Student: The target is a bacterial dodecin domain-containing protein, with this sequence: MVEKTIDLIGSSSTSIEDAVSLAVARAAVTISGIYHVELSDISAVVEDGLVSRWKVKIKATFPVKDRVHE

The starting binder is an antibody Fv: VH: QVQLVQSGAEVKKPGASVKVSCKASGYTFTNYDINWMRQAPGQGLEWMGWINPGSGDTTYADKFQGRVTFTLDTSISTAYMELSRLRSDDTAVYYCARDLDENQPLIFQYWGQGTLVTVSS VL: DVVMTQSPLSLPVTLGQPASISCRSSQSAEAALGVKLLHWYLQKPGQSPQLLIYLGSRRASGVPDRFSGSGSGTDFTLKISRVEAEDVGVYYCMQIGPGSATFGQGTKLEIK

Predicted starting complex, target first:
């Protein structure tokens, strides 16, 4: 199996889980077969002492066709 | 606020082309994809494709590949959809729509008012 | 090719009663981590469509909590706990995927 990994950023004013879901949804628009995601960074924007946004970086892994000879 | 305003209704003959405009306001035009849908009278919605105003990249639904072209004029924050070789079954209301958020693909939160295109001989 | 089938196509409902609309896809609408690639829109008479529910169950801004979405795999449901007069219109599900978006054929909700 040949696979590829891409980096994505998700953002949500609601939750970390929501930020991850939105990043996966973004990738799924152009990529089929995503079967693994790794959360590589989680951060928050703070305004007036409150979290206003969650930001996540994810690495999404999916299979690619290996058709070097075709 | 975010607003998409489309050009007015059009009447065309079979074999002609039509170009529908979609002027955007209230946001940074180049940051969000513009999607095009249509709805034939009494029928459901049909997605035609999208254009990224930042890169100019396009995706066309298979049914419209070869007949539809999406273009832009970023200086006036306007997207265009041109459909060629019109047939009577292209009679529909055509909509432009923007995604919910700059990172939320194919979740259509903001819609234009629709443009009726009538194709009749 | 994704085929979306809605049921019922016509839904007469008494004011104040619940309503349920089903959407079935020929292909799974699930991505990694259980993310649901399915949205619901309402088109009120004479208006453009409006987003109700996205990613299976998330309510769009301004959508009342009497609207809820659920489902997994190929089967999804939109529920209205108590139908109001402003809920009249045609409801569409839509599945997204790589380079594609496919609408269901619509469910017309009417007050009887």
């Amino acid at each position: 199996m040949v696979e590829k990994t891409i980096d994505l950023i998700g953002s949500s004013s609601t939750s970390i889980e929501d930020a991850v879901s939105l990043a996966v949804a973004r990738a799924a628009v152009t990529i089929s077969g995503i079967y693994h995601v790794e959360l590589s960074d989680i951060s928050a924007v703070v305004e007036d002492g409150l979290v206003s946004r969650w930001k996540v970086k994810i690495k999404a892994t999916f299979p690619v066709k290996d058709r070097v000879h075709e | 606020q975010v607003q998409l305003v489309q050009s007015g209704a059009e009447v065309k003959k079979p074999g002609a082309s039509v170009k529908v405009s979609c002027k955007a306001s209230g946001y940074t035009f180049t940051n969000y994809d513009i999607n095009w849908m249509r709805q034939a009278p009494g029928q459901g919605l049909e997605w035609m494709g999208w254009i990224n105003p930042g890169s100019g990249d396009t995706t066309y639904a298979d049914k419209f590949q070869g007949r539809v072209t999406f273009t832009l004029d970023t200086s006036i924050s306007t997207a265009y959809m041109e459909l060629s070789r019109l047939r009577s079954d292209d009679t529909a209301v055509y909509y432009c729509a923007r995604d919910l958020d700059e990172n939320q693909p194919l979740i259509f939160q903001y819609w234009g008012q629709g443009t009726l295109v009538t194709v009749s001989s | 090719d994704v085929v979306m089938t809605q049921s019922p196509l016509s839904l007469p409902v008494t004011l104040g009663q619940p309503a349920s609309i089903s959407c079935r896809s020929s292909q799974s609408a699930e991505a990694a981590l259980g993310v649901k690639l399915l949205h619901w829109y309402l088109q009120k008479p004479g208006q453009s469509p409006q987003l109700l529910i996205y990613l299976g169950s998330r309510r769009a801004s301004g959508v009342p909590d009497r609207f809820s979405g659920s489902g997994s795999g190929t089967d999804f449901t939109l529920k209205i706990s108590r139908v109001e007069a402003e809920d009249v219109g045609v409801y569409y599900c839509m599945q997204i995927g790589p380079g594609s978006a496919t609408f269901g054929q619509g469910t017309k909700l009417e007050i009887k």

Where do they meet?

Tutor: Mostly along a target helix. Binder residues carry HC or LC for heavy or light chain, unprefixed residues are the target's, and numbering is sequential along each chain. All structures and binding effects here are computed predictions, not laboratory measurements.

In CDR-H3, HC Q104, HC P105 and HC L106 cover L22, R26 and V29. CDR-L1 lies against S21, V24, A25 and A28 and reaches I34 and V37. CDR-L2 meets D18, S21 and A25, while CDR-L3 sits at the helix's end, by V29, T30 and S32.

Student: Does the candidate with LC G97→V, in CDR-L3, retain less affinity than the start?

Tutor: No, it is predicted to retain about the same. Glycine only grazes A28 and V29, and valine does no more despite its added carbons. The start remains the best design so far, and only improvements are carried forward.

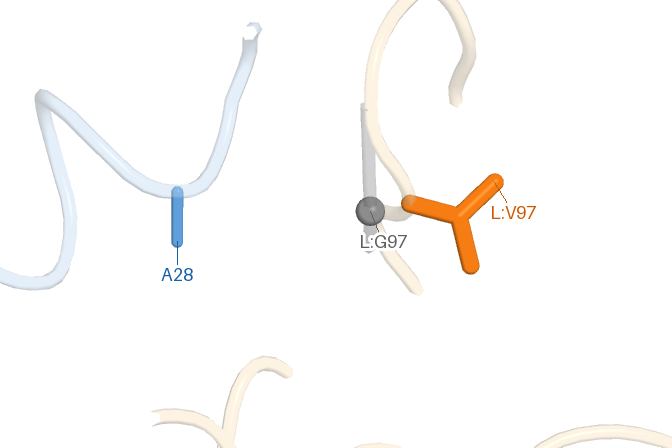
LC G97→V beside target A28, with the old side chain gray, the new one orange and the target blue. Each close-up shows one of several predicted models, with close polar atoms joined by dashes; the description keeps to bonds found in a majority of the models.

Student: Does HC L106→F, in CDR-H3, weaken or strengthen binding?

Tutor: Neither; predicted binding is steady. Leucine and phenylalanine both rest on V29, so the ring seems to supply a hydrophobic contact that is already provided.

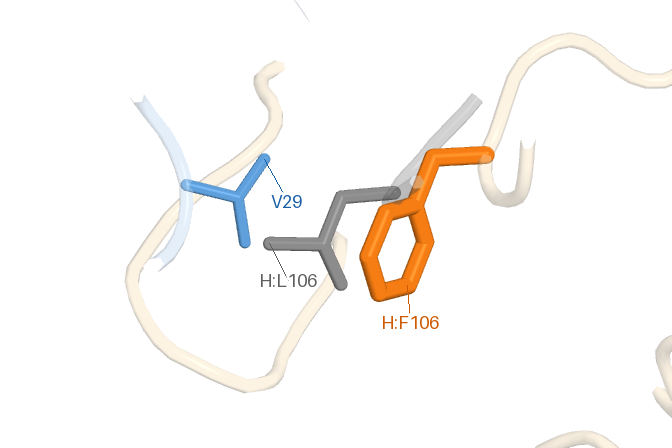
HC L106→F beside target V29.

Student: Does HC Q104→Y, in the same loop, improve binding?

Tutor: No, it makes predicted binding worse. Glutamine lies against L22, whereas the tyrosine candidate has no reliable placement on the target. A rigid ring may be too bulky here, though that is an inference.

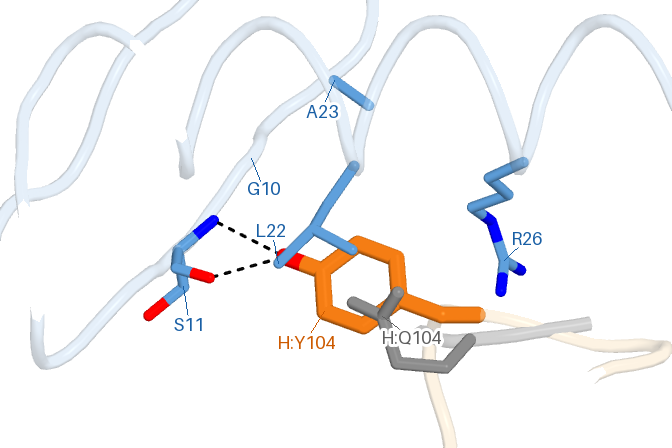
HC Q104→Y with target G10, S11, L22, A23 and R26.

Student: What is the expected effect of LC G99→V, in CDR-L3?

Tutor: Essentially none is expected. Glycine makes a backbone-to-backbone hydrogen bond with V29, and valine preserves it. That bond uses no side-chain atoms, which probably explains the tolerance.

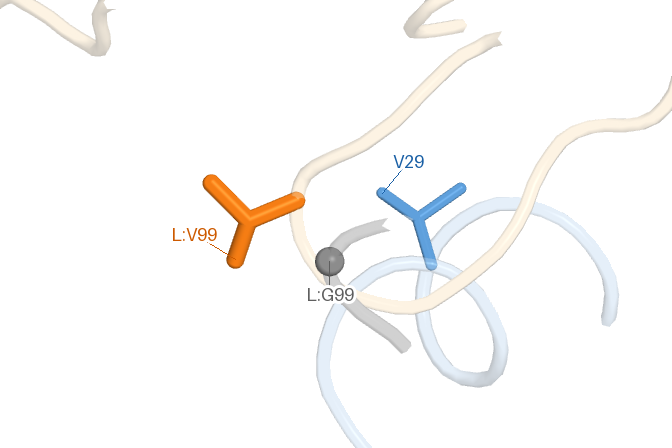
LC G99→V beside target V29.

Student: Would LC L33→I, in CDR-L1, hurt the binder's grip?

Tutor: No, modelled binding holds steady. Leucine touches V37 on a strand, while isoleucine leans on V20 and V24 in the helix. It looks like an even trade of hydrophobic contacts.

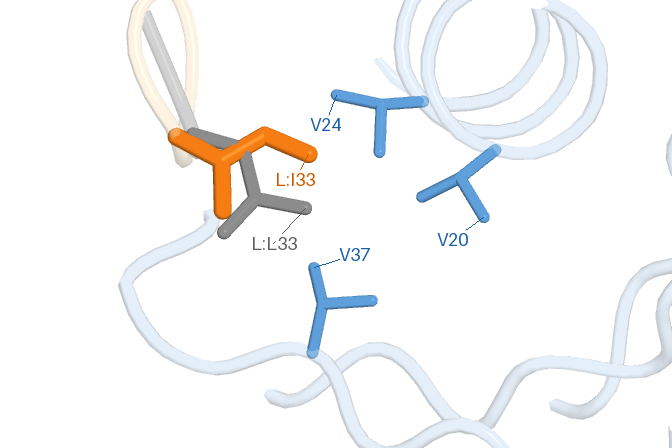
LC L33→I with target V20, V24 and V37.

Student: With HC Q104→V, in CDR-H3, does the binder still hold on as well?

Tutor: Yes, about as well, by prediction. Valine keeps glutamine's contact with L22 and adds A25 and R26, but HC L106 comes off V29. The gain and loss may cancel.

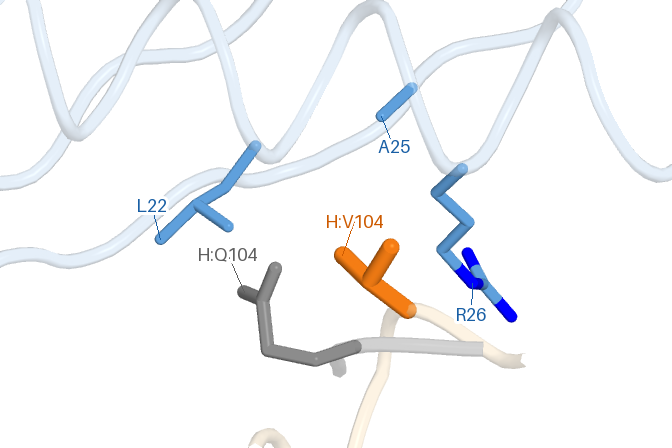
HC Q104→V with target L22, A25 and R26.

Student: Does LC L37→W, in CDR-L1, leave less affinity than the best design so far has?

Tutor: Yes, predicted affinity falls. Leucine fits against A25 and A28, and with tryptophan no dependable complex emerges. Those small alanines let the binder come close to the helix, perhaps too close to admit a double ring.

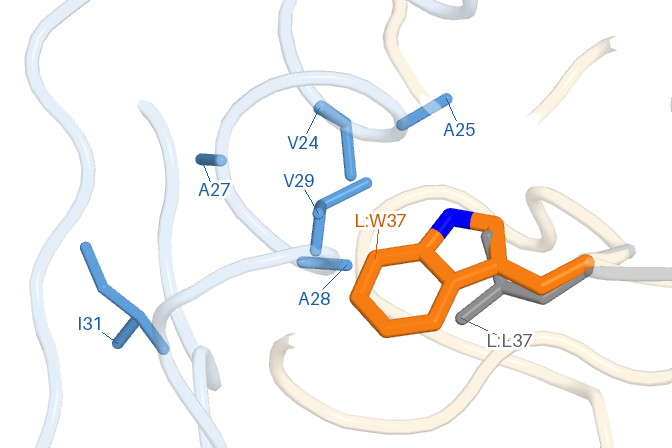
LC L37→W laid onto the earlier design's pose, with target V24, A25, A28 and V29.

Student: Does LC G99→H, in CDR-L3, weaken or strengthen binding?

Tutor: Neither; computed binding stays level. Histidine retains the backbone bond to V29 and adds a contact with T30, while HC P105 loses touch with V29. Again, a local gain comes with a loss elsewhere.

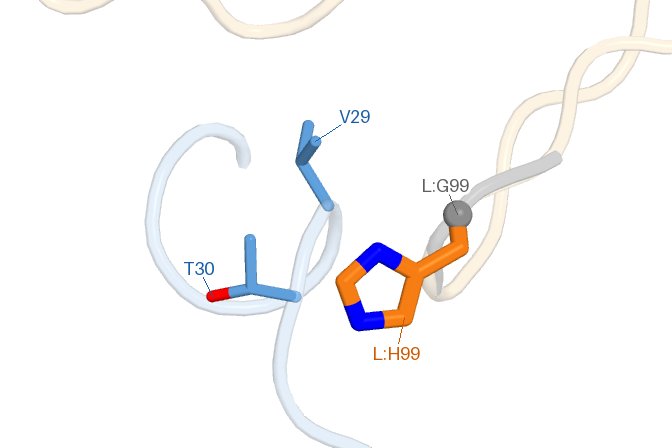
LC G99→H with target V29 and T30.

Student: Does HC N103→S, in CDR-H3, improve binding?

Tutor: No, it is predicted to be roughly neutral. Asparagine only brushes R26. The shorter serine skims I9, G10, S11, L22 and R26, but engages none firmly.

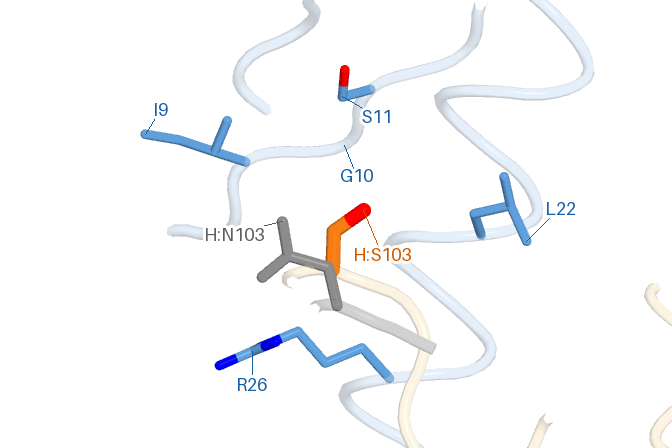
HC N103→S with target I9, G10, S11, L22 and R26.

Student: What is the expected effect of pairing LC L37→A in CDR-L1 with LC G99→Y in CDR-L3?

Tutor: The pair is expected to diminish binding. Beforehand, leucine covers A25 and A28 and glycine bonds to V29; afterwards, the binder's position is uncertain. Since LC 99 tolerates valine and histidine, losing leucine's hydrophobic surface is a plausible cause, but neither edit appears alone.

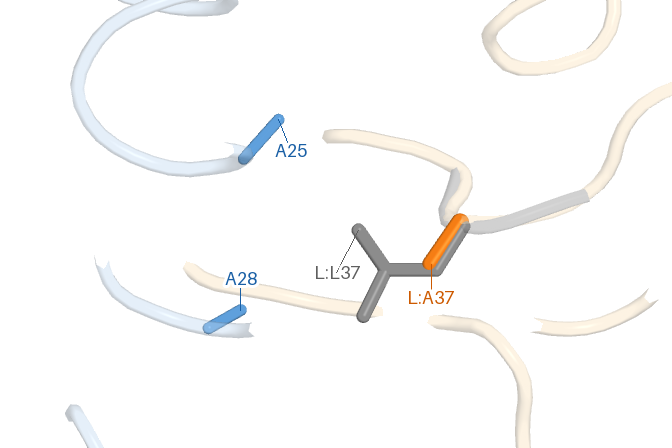
LC L37→A laid onto the earlier design's pose, with target A25 and A28.

Student: Would LC Y54→R, in the framework beside CDR-L2, hurt the grip?

Tutor: No, it is predicted to improve it. Tyrosine scarcely reaches L22, whereas arginine forms a salt bridge with D18. A long, positive side chain appears to suit this acidic end of the helix. This candidate becomes the best design so far.

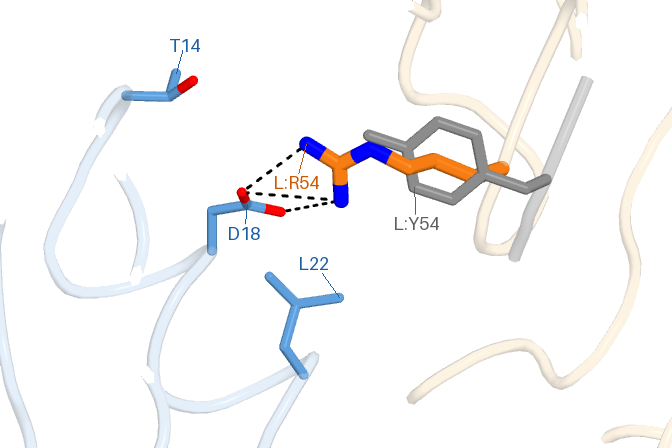
LC Y54→R with target T14, D18 and L22.

Student: With LC P98→T added in CDR-L3, does that design still hold on as well?

Tutor: Yes, just about as well in the prediction. Proline rests on S32 in that design, and threonine rests on T30 instead. The proline ring seems dispensable here.

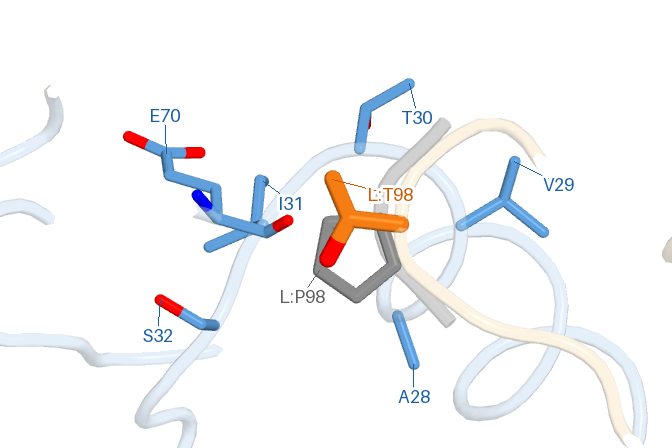
LC P98→T with target V29, T30, I31 and S32.

Student: Does the candidate with LC L55→Q, in CDR-L2, retain less affinity than the best design so far?

Tutor: Yes, it is predicted to retain far less. Leucine sits against S21 and L22, and the glutamine candidate cannot be placed with confidence. The likely problem is a polar amide pressed against the helix, shedding water without finding good hydrogen-bond partners.

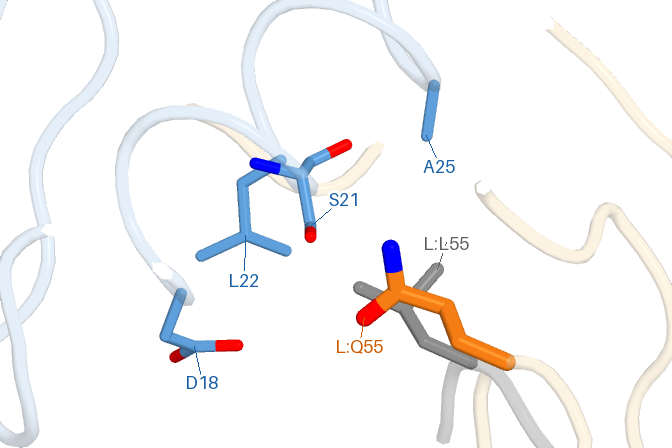
LC L55→Q with target D18, S21, L22 and A25.

Student: Does LC R58→N, also in CDR-L2, weaken or strengthen binding?

Tutor: Neither; it is steady in the model. Arginine lies against D18 and forms salt bridges with both E17 and D18. Asparagine substitutes a hydrogen bond to D18, and LC L55 gains contact with A25. These may compensate, especially with LC R54 supplying positive charge nearby.

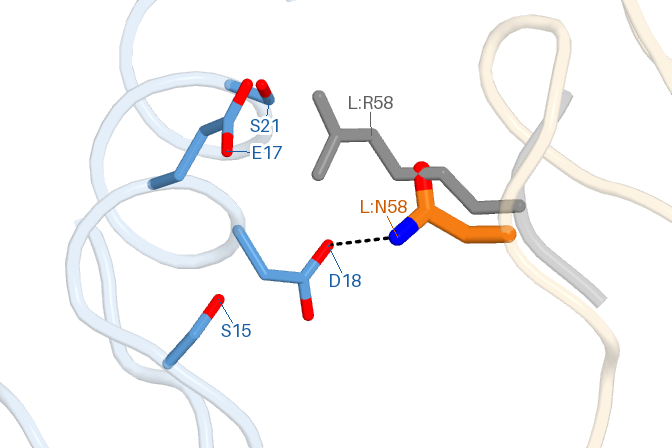
LC R58→N with target E17, D18 and S21.

Student: Does combining HC D33→A in CDR-H1 with LC G97→M in CDR-L3 improve binding?

Tutor: Yes, predicted binding improves, though the edited residues' contacts don't explain it. HC 33 has no stable target contact before or after, and LC 97 still only grazes A28 and V29.

The change shows in CDR-H3. HC L100 now meets L22, HC D101 hydrogen-bonds to S11, and HC N103 bonds to the backbone of I9. Meanwhile HC Q104 leaves L22, and HC P105 leaves R26 and V29. The edits may reshape that loop indirectly, but neither can be credited alone. Both join LC R54 in the best design so far.

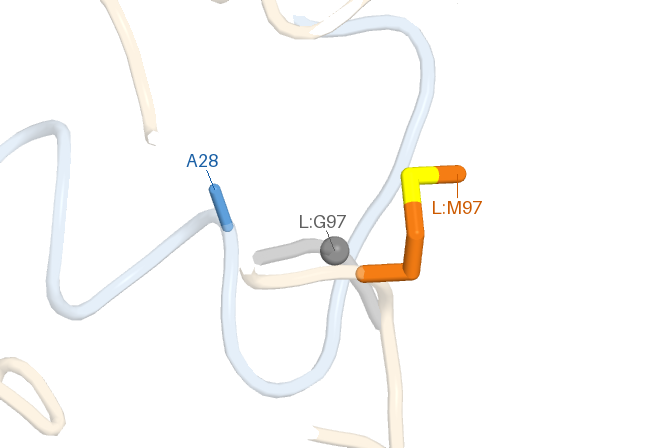
LC G97→M beside target A28.

Student: What is the expected effect of HC P105→A, in CDR-H3?

Tutor: It is expected to enhance binding. Proline now lies on L22, while alanine settles against A25 and R26. HC E102 gains contact and a hydrogen bond with S11, and HC N103 bonds to the S11 backbone. These replace the links from HC L100 to L22, HC D101 to S11 and HC N103 to I9. A small residue free of proline's ring may let the loop seat better. The edit is carried forward.

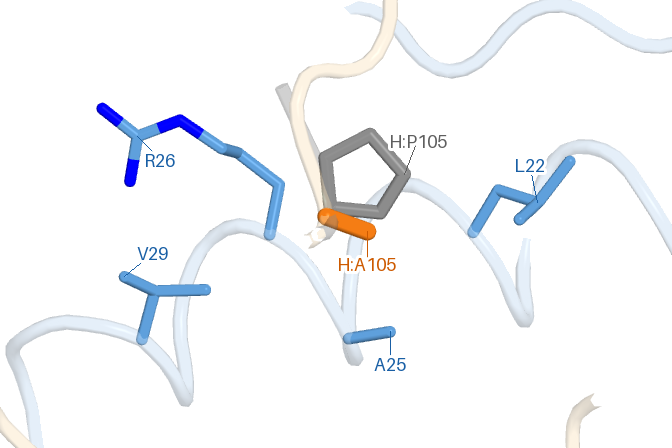
HC P105→A with target L22, A25, R26 and V29.

Student: Would HC A105→V, at the same position, hurt the grip?

Tutor: Yes, it would weaken predicted binding. Valine adds L22 to alanine's contacts with A25 and R26, and LC R58 gains contact with D18. However, HC E102 and HC N103 lose their bonds to S11, the latter turning to R26 and the I9 backbone. The branched side chain seems to push the loop out of its better arrangement.

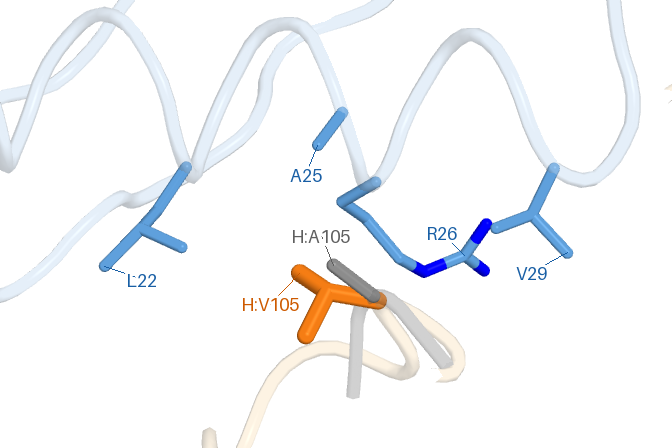
HC A105→V with target L22, A25, R26 and V29.

Student: With HC A105→Q instead, does the binder hold on as well as with alanine?

Tutor: No, it is predicted to hold less well. Glutamine keeps A25 and R26 and adds a hydrogen bond to the L22 backbone, while HC N103 picks up R26. Yet the same S11 bonds disappear. Extra bulk here, polar or hydrophobic, apparently costs the neighbours more than it gains.

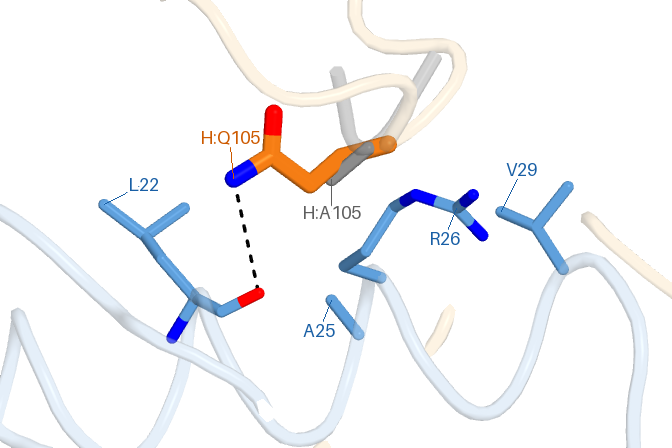
HC A105→Q with target L22, A25, R26 and V29.

Student: Which design is best overall?

Tutor: The one carrying LC Y54→R, HC D33→A, LC G97→M and HC P105→A. It is predicted to bind far better than the start, with a confidently modelled interface. Its sequence is: VH: QVQLVQSGAEVKKPGASVKVSCKASGYTFTNYAINWMRQAPGQGLEWMGWINPGSGDTTYADKFQGRVTFTLDTSISTAYMELSRLRSDDTAVYYCARDLDENQALIFQYWGQGTLVTVSS VL: DVVMTQSPLSLPVTLGQPASISCRSSQSAEAALGVKLLHWYLQKPGQSPQLLIRLGSRRASGVPDRFSGSGSGTDFTLKISRVEAEDVGVYYCMQIMPGSATFGQGTKLEIK

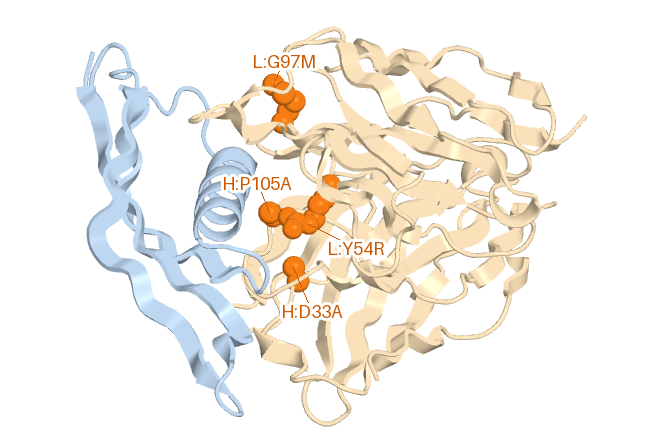
The whole final complex, with the target pale blue, the binder pale orange and the side chains that differ from the start as orange spheres.

Student: So what does this target want from a binder?

Tutor: The predictions favor moderate-sized hydrophobic side chains along the helix: LC V35 on S21 and V24, LC L37 on A25 and A28, and HC L106 and LC I96 on V29. LC A32 and LC L33 extend that cover to I34 and V37. At the helix's end, LC P98 meets T30 and S32, and LC 99 offers V29 a backbone bond that glycine, valine or histidine can make.

At the acidic end they favor positive charge, with LC R54 pairing with D18 and LC R58 with E17 and D18, although asparagine serves about as well at LC 58.

In CDR-H3 they favor a small alanine at HC 105, against A25 and R26, with polar neighbours reaching the strands. HC E102 and HC N103 hydrogen-bond to S11, and HC E102 forms a salt bridge with the target's R53. HC A33 and LC M97 are supported only as a pair.

They disfavor tyrosine at HC 104, tryptophan at LC 37, alanine there combined with tyrosine at LC 99, and proline, valine or glutamine at HC 105. Above all, they favor keeping leucine at LC 55, where polar glutamine brings the largest predicted loss.